# Substitutions at the interface of a minibinder with a DUF982 protein

The target was a DUF982 domain-containing protein from Alphaproteobacteria, with the sequence: MAEHAIHPPIHLVTHPDEPVRSLEAAAKVIRRHAGDQLDRKAEHVLHQIKSAATLEQAEAAGKTFRAWAEAEGLLLVPPEDRKRA

The starting design was a 94-residue minibinder: SNYSREEMREIIRGVKIGLKEFPREVKEIKRLARKYRNDPELARLIRLYIESAEEFDGAIKAALRKKDYALALTYLKIFHGDFLDFLKEVERLA

The predicted pose of the binder on its target:
């Protein structure tokens, strides 16, 4: 496998029918959203994605991507713990 | 909420169908969790989908409390698609 899969897929408000299914897809979302100006948080997520070599590193990168997407207001379905706020 | 009366009836009908299916899907995920409890790769996958089911359950209930039936239907449809993906991946790994 040339890239790490994301399970379950991450659903975004901007493209609800095109869930993010891999770290490669996650990187494309970040670049598309940030355009020409990657801020520090986006650069951190991209670096973590690029550096992921193990299954554990890939899972961590996926979780960091999900947190970034939430902070950017992109997550369609928020984590359960945030519903208690 | 620019839905006609007829569109809203179809949405509510879809919600009713989805609310019957959702607990069956969750039950199947939990059944597979027990079946594959001694397979580390499958157990990890199934745990992720149980967590997703809990998140969707909360999201669906929140939408219903707000009477946002279109959003509830969206969540139900998305989870159903994820559930089908899950079954396919379990089959591939088993």
């Amino acid at each position: 496998m040339a890239e790490h899969a994301i399970h379950p897929p991450i659903h975004l408000v901007t493209h609800p029918d095109e869930p993010v299914r891999s770290l490669e897809a996650a990187a494309k979302v970040i670049r598309r959203h940030a355009g020409d100006q990657l801020d520090r948080k986006a650069e951190h997520v991209l670096h973590q994605i690029k550096s992921a070599a193990t299954l554990e590193q890939a899972e961590a990168a996926g979780k960091t991507f999900r947190a970034w997407a939430e902070a950017e207001g992109l997550l369609l379905v928020p984590p359960e713990d945030r519903k208690r706020a | 909420s620019n839905y006609s009366r007829e569109e809203m009836r179809e949405i509510i009908r879809g919600v009713k169908i989805g609310l019957k299916e959702f607990p069956r899907e969750v039950k199947e995920i939990k059944r597979l969790a027990r079946k594959y409890r001694n397979d580390p790769e499958l157990a990890r996958l199934i745990r992720l989908y149980i967590e997703s089911a809990e998140e969707f359950d909360g999201a669906i209930k929140a939408a219903l409390r707000k009477k946002d039936y279109a959003l509830a239907l969206t969540y139900l449809k998305i989870f159903h698609g994820d559930f089908l993906d899950f079954l396919k991946e379990v089959e591939r790994l088993a």

The site comprised a target loop bearing H7, P8, P9 and H11, the nearby R21, E59 and R66, and a C-terminal stretch from L76 onward. The binder faced it with helices 2 and 3. Binder Y49 and D82 formed hydrogen bonds with target H7 and H11, respectively, while binder F56, Y75 and I78 covered the nonpolar patch of target L76 and V77. Salt bridges joined binder R44, E55 and D85 to target E59, R66 and R21, in that order.

All structures and effects reported here came from a structure prediction model rather than measurement, and real binding may differ. Each mutant carried substitutions in the binder and was compared with the current lead, initially the starting design.

## The histidine loop and its surroundings

The first mutant, G14→L with R65→M, left predicted affinity about the same. Neither binder position 14, in helix 1, nor position 65, in helix 2, made a lasting contact with the target before or after substitution, which probably explains the tolerance. Binder R44 additionally packed against target E59, to no evident benefit, and the starting design was retained.

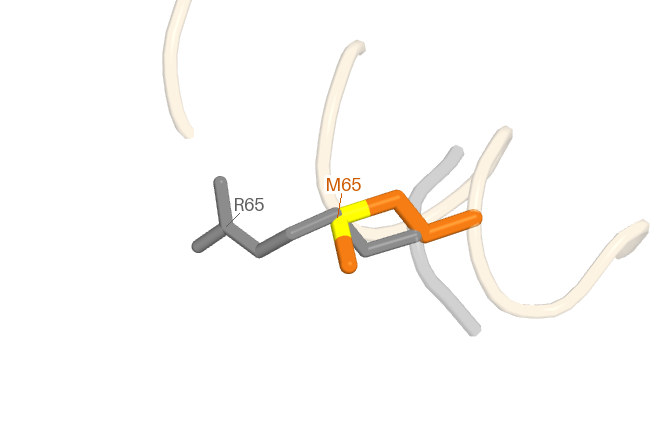
Binder R65→M, with no target residue near enough to draw; close-ups show the old side chain in gray, the new one in orange and any target residues in blue. Throughout, dashed lines are the polar contacts of just the one model drawn; some don't hold up in repeat predictions, and the text doesn't count them.

Combining Y49→M with I78→Q was predicted to destabilize the complex severely. In helix 2, the tyrosine had been hydrogen-bonded to target H7 and had rested against P8, whereas methionine lost the bond and only grazed the proline. In helix 3, glutamine kept the isoleucine's contacts with target H11 and L76. The missing tyrosine interactions were the most visible explanation, although a polar amide beside a leucine may also have been costly.

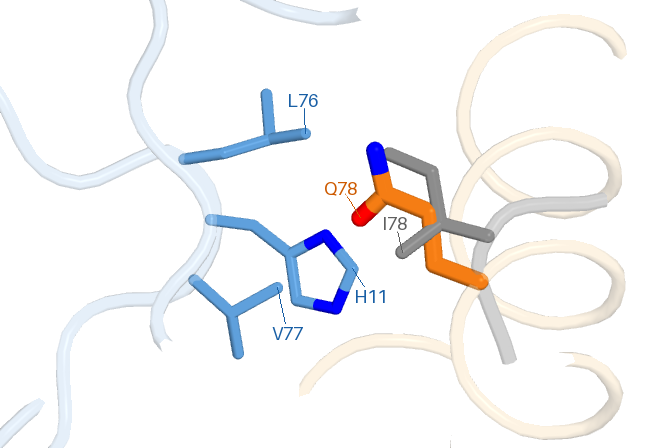
Binder I78→Q with target H11, L76 and V77.

Predicted affinity was lower for the mutant carrying Y49→N and G58→A. Asparagine still lay against target P8 but made no hydrogen bond to H7, presumably because it lacks the reach of tyrosine. Binder position 58, also in helix 2, exchanged a marginal contact with target K83 for one with E80. Elsewhere, binder R47 gained a salt bridge to target E59 while approaching the like charge of target K63, and binder L48 settled against E59. These rearrangements did not make up the loss.

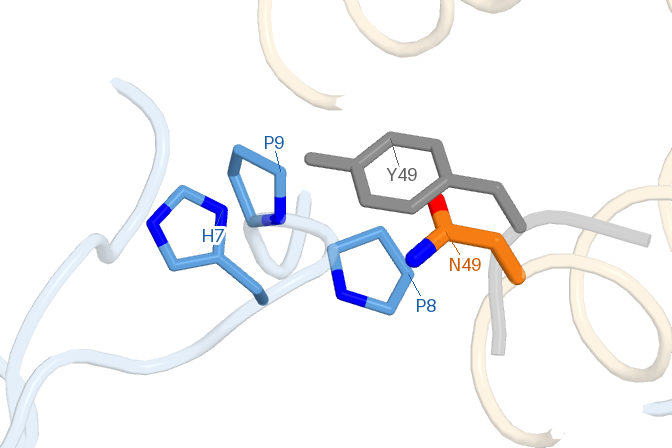
Binder Y49→N beside target H7, P8 and P9.

F56→H together with E89→R made little difference to predicted affinity. Histidine in helix 2 took over the phenylalanine's contact with target V77, and arginine near the end of helix 3 lay against target H7 as glutamate had. Tolerance of this charge reversal suggested that the contact at binder position 89 depended little on charge. Neither substitution was kept.

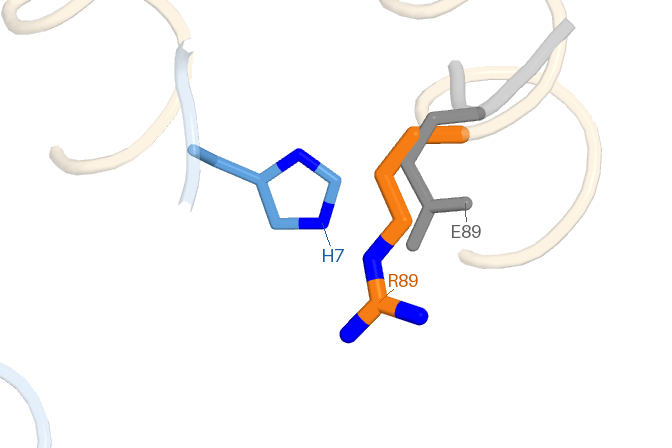
Binder E89→R next to target H7.

## The salt bridges and the C-terminal stretch

The pair F56→L and D85→P was predicted to destabilize the complex. Leucine preserved the contact with target V77, but proline gave up the aspartate's salt bridge and scarcely reached target R21. Proline also lacks the backbone amide hydrogen that a helix uses for hydrogen bonding, so strain in helix 3 may have added to the loss. A contribution from the leucine could not be excluded.

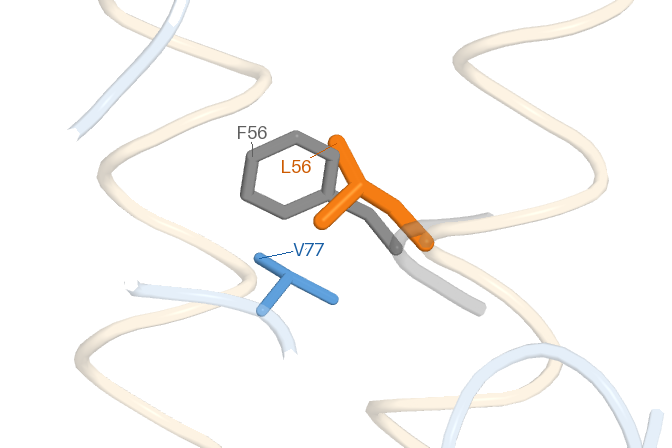
Binder F56→L next to target V77.

With L45→V and E55→V, both in helix 2, predicted affinity fell. Binder V45 still touched target H7, but V55 lost the glutamate's salt bridge to target R66 and its contact with P79, retaining only E80. Binder L48 now lay against target H7, and the hydrogen bond from binder Y49 to that histidine disappeared. This indirect loss may have mattered, as may the modest helix propensity of the β-branched valines.

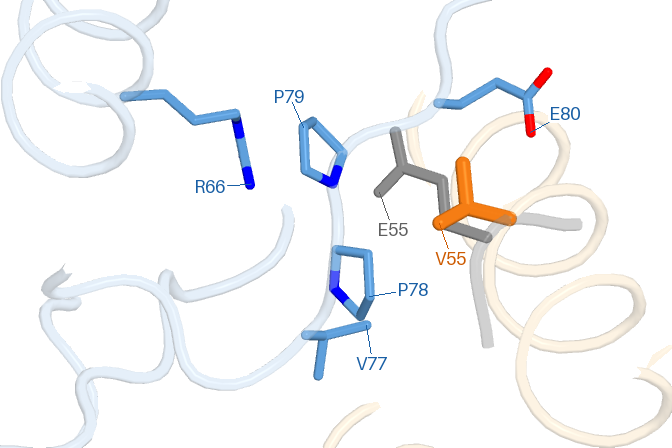
Binder E55→V among target R66, V77, P78, P79 and E80.

A mutant bearing E55→N and I60→K roughly matched the current lead in predicted affinity and was not adopted. Asparagine touched target P79, without the salt bridge to target R66 or the contact with E80. Binder position 60, in helix 2, had no persistent target contact as either residue. The bridge from position 55 therefore appeared dispensable in this background.

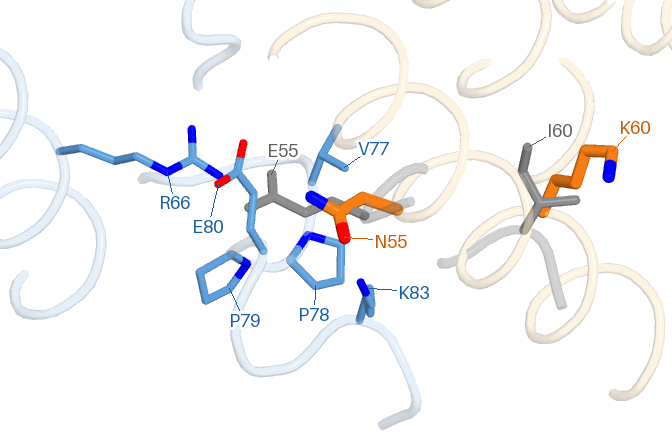
Binder E55→N and I60→K with target R66, V77 to E80, and K83.

Substituting G58→E and D85→N was predicted to leave stability essentially unchanged. Binder position 58 lost its faint contact with target K83, asparagine replaced the salt bridge to target R21 with a hydrogen bond, and the binder shifted on the target. A neutral polar partner thus seemed adequate for R21, although the shift complicated that reading. The starting design remained the current lead.

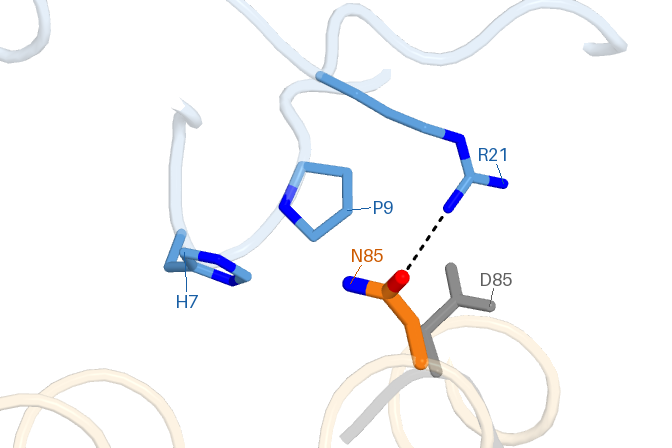
Binder D85→N with target H7, P9 and R21.

The helix 2 substitutions L48→A and K66→R were predicted to stabilize the complex. Leucine had only brushed target H7, P8 and E59, and alanine remained in light contact with H7 and P8. Where the lysine had found no steady partner, binder R66 formed a salt bridge with target D81. The broad guanidinium group of arginine pairs well with a carboxylate and plausibly contributed, though its effect was not separated from that of the helix-favoring alanine.

This mutant became the current lead, and both substitutions were carried forward. In its model, binder Y49 also packed against target H7, and binder E55 formed salt bridges with target R66 and R82.

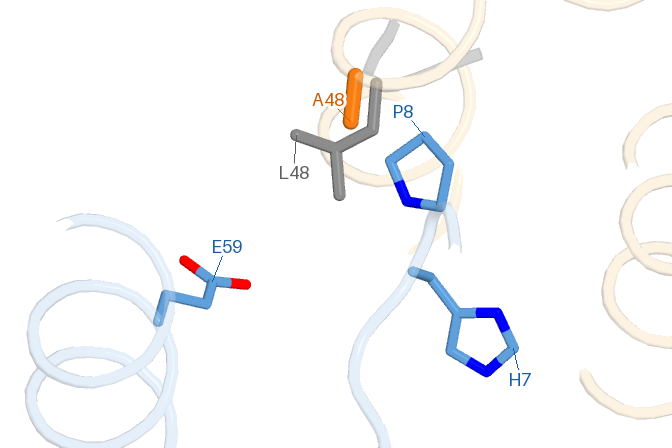
Binder L48→A with target H7, P8 and E59.

Predicted affinity dropped sharply when Y75→E and E89→R were introduced into helix 3. The tyrosine had covered target L76 and V77, and the glutamate had touched H7. The mutant could not be placed reliably on the target, so its contacts were unknown. Because E89→R had been tolerated in an earlier pairing, the likelier cause was the exchange of an aromatic ring for a charge against a nonpolar patch.

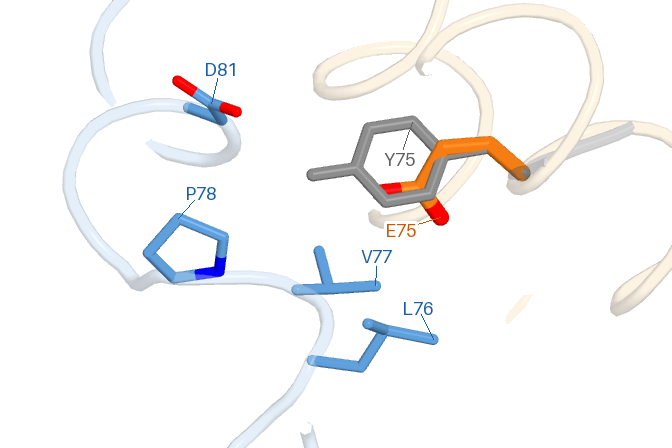
Binder Y75→E, superimposed on the pose of the current lead, with target L76, V77, P78 and D81.

## The histidine loop and the target's arginines

L45→M with Y49→F gave a far lower predicted affinity. Methionine maintained the leucine's contact with target H7. Phenylalanine stayed against target P8 but lost both the hydrogen bond and the packing with H7. Since phenylalanine differs from tyrosine only by the hydroxyl, that group appeared important, with the caveat that position 45 changed too.

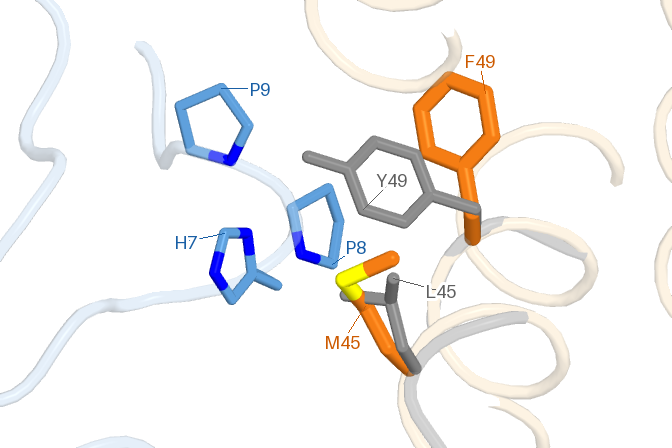
Binder Y49→F and L45→M beside target H7, P8 and P9.

The mutant with R44→I and D85→K was predicted to destabilize the complex greatly. In helix 2, isoleucine lost the arginine's salt bridge and hardly reached target E59. In helix 3, lysine lay against target R21, placing a positive charge where a complementary negative one had been. Lost attraction and new repulsion probably acted together, in unknown proportions.

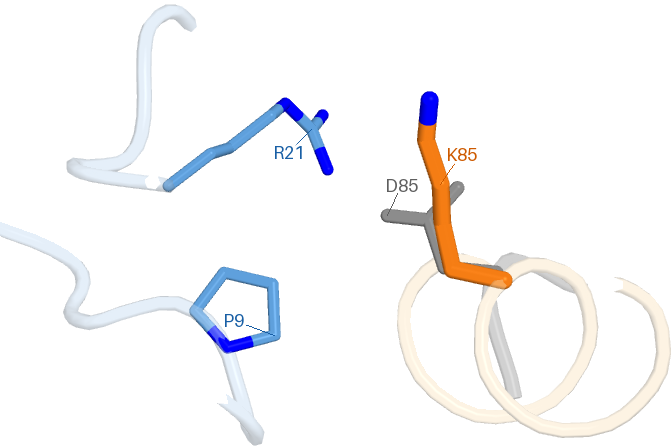
Binder D85→K with target P9 and R21.

Pairing Y49→F with E55→Q lowered predicted affinity steeply. Phenylalanine again kept target P8 and lost H7. Glutamine touched target P79 in place of the glutamate's salt bridges to target R66 and R82. The recurrence of a large loss with a different accompanying substitution strengthened the case for the tyrosine hydroxyl.

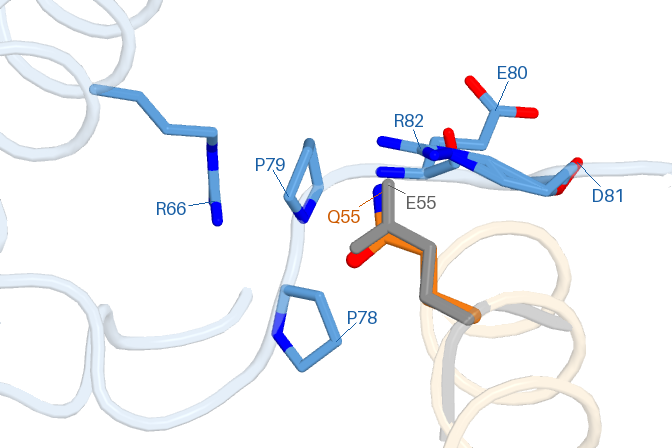
Binder E55→Q with target R66 and P78 to R82.

For E55→Q combined with E89→H, predicted affinity was lower than that of the current lead. Glutamine once more traded the salt bridges for contact with target P79. Binder H89 stayed against target H7 and gained a hydrogen bond to it, while binder Y49 lost its own. The new histidine may have competed with the tyrosine for this partner, although the missing charge at position 55 could also have contributed.

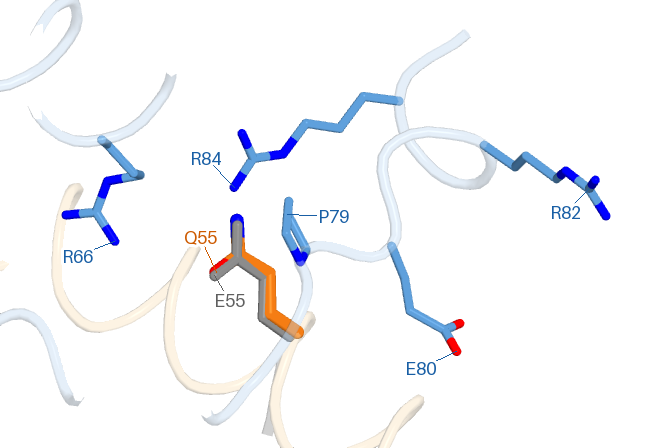
Binder E55→Q with target R66, P79, E80, R82 and R84.

R65→K and D82→H together were predicted to destabilize the complex. Lysine lost only a glancing contact with target A85. In helix 3, histidine retained the aspartate's packing against target P9 and H11 and extended to P8, but it hydrogen-bonded to the backbone of P9 instead of to H11. Broader contact apparently did not compensate for losing the pairing of a carboxylate with the target histidine.

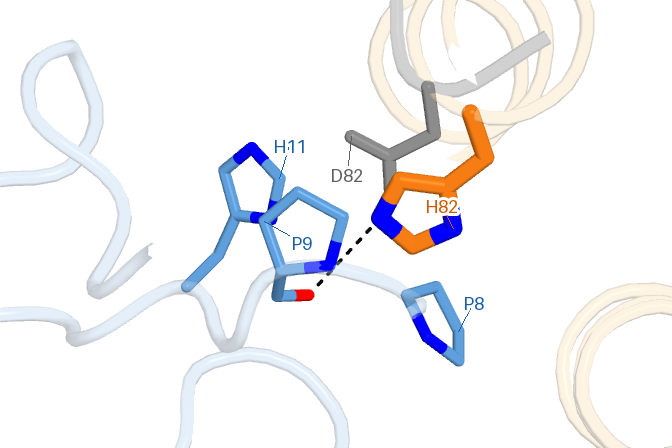
Binder D82→H beside target P8, P9 and H11.

A large fall in predicted affinity accompanied Y49→W with E55→Q. Tryptophan lay across target P8 and P9 but no longer engaged H7, and glutamine offered a hydrogen bond to target R66 in place of the salt bridges. A larger ring thus seemed unable to replace tyrosine, although the effect of E55→Q was again superimposed.

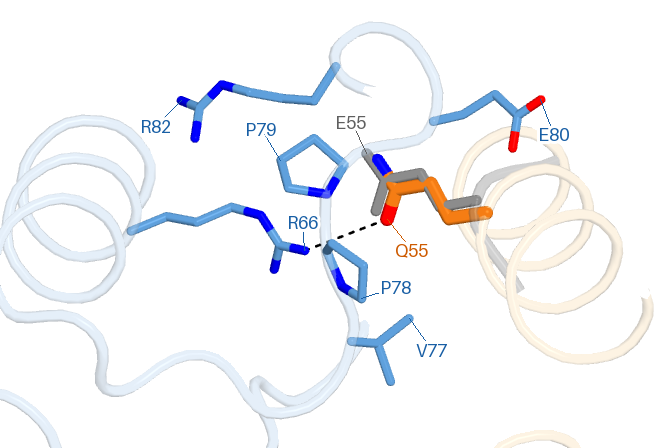
Binder E55→Q with target R66, V77 to E80, and R82.

## The nonpolar patch at target L76 and V77

The mutant carrying F56→Y and I78→A was predicted to stabilize the complex markedly, and it became the current lead. Tyrosine preserved the contact with target V77. Alanine gave up target L76 but stayed against H11, to which it gained a backbone hydrogen bond. New packing also appeared between binder A59 and target V77, and between binder T74 and target P16 and L76. The smaller side chain at binder position 78 may have let the helices seat more closely, but neither substitution was examined alone.

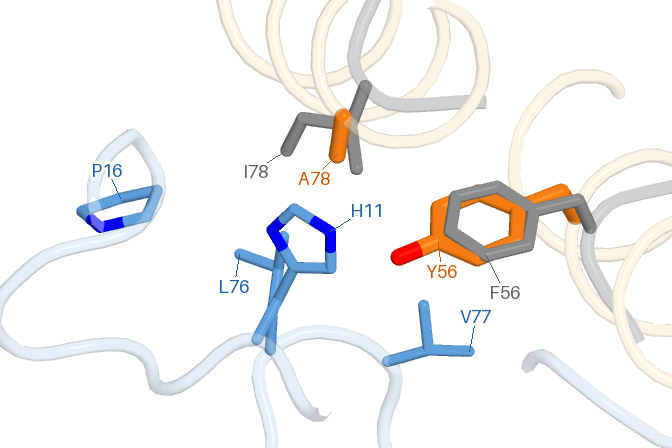
Binder I78→A and F56→Y with target H11, P16, L76 and V77.

## The interface as a whole

The best design overall combined L48→A, F56→Y, K66→R and I78→A: SNYSREEMREIIRGVKIGLKEFPREVKEIKRLARKYRNDPELARLIRAYIESAEEYDGAIKAALRRKDYALALTYLKAFHGDFLDFLKEVERLA

Its predicted affinity was far higher than that of the starting design, and its interface was modelled with confidence.

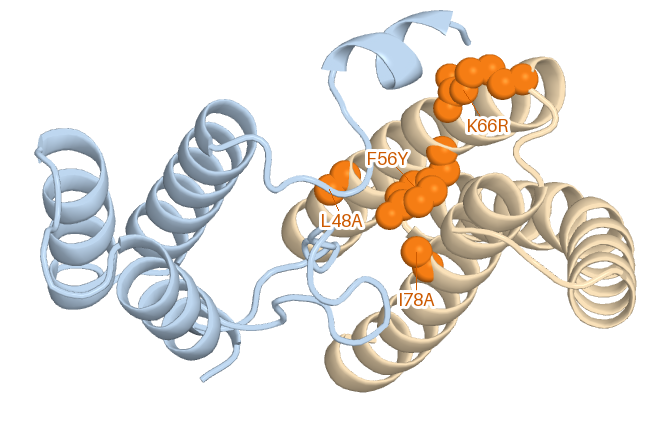
The final complex, with the target in pale blue, the binder in pale orange and side chains that differ from the start as orange spheres.

At the histidine loop, the predictions most consistently favored tyrosine at binder position 49, with its ring against target P8 and a hydrogen bond to H7. Every mutant that lost this bond had lower predicted affinity, even when the tyrosine itself remained. Opposite target H11, they favored aspartate at binder position 82 and a small residue, alanine, at position 78, the latter in combination with Y56. Along the C-terminal stretch, they favored aromatic rings at binder positions 56 and 75 over the target's L76 and V77 patch. They also favored arginine at binder position 66, introduced alongside A48, as a partner for target D81, to which binder Y75 was hydrogen-bonded in the final model.

At the margins, the models preferred aspartate or asparagine at binder position 85, facing target R21, and supported keeping binder R44 opposite target E59, while positions 55 and 89 accepted some changes of charge. Because all substitutions came in pairs, these assignments remained inferences. Within that limit, the predictions argued against a charge at binder position 75, proline or lysine at position 85, and any neighboring change that separated binder Y49 from target H7.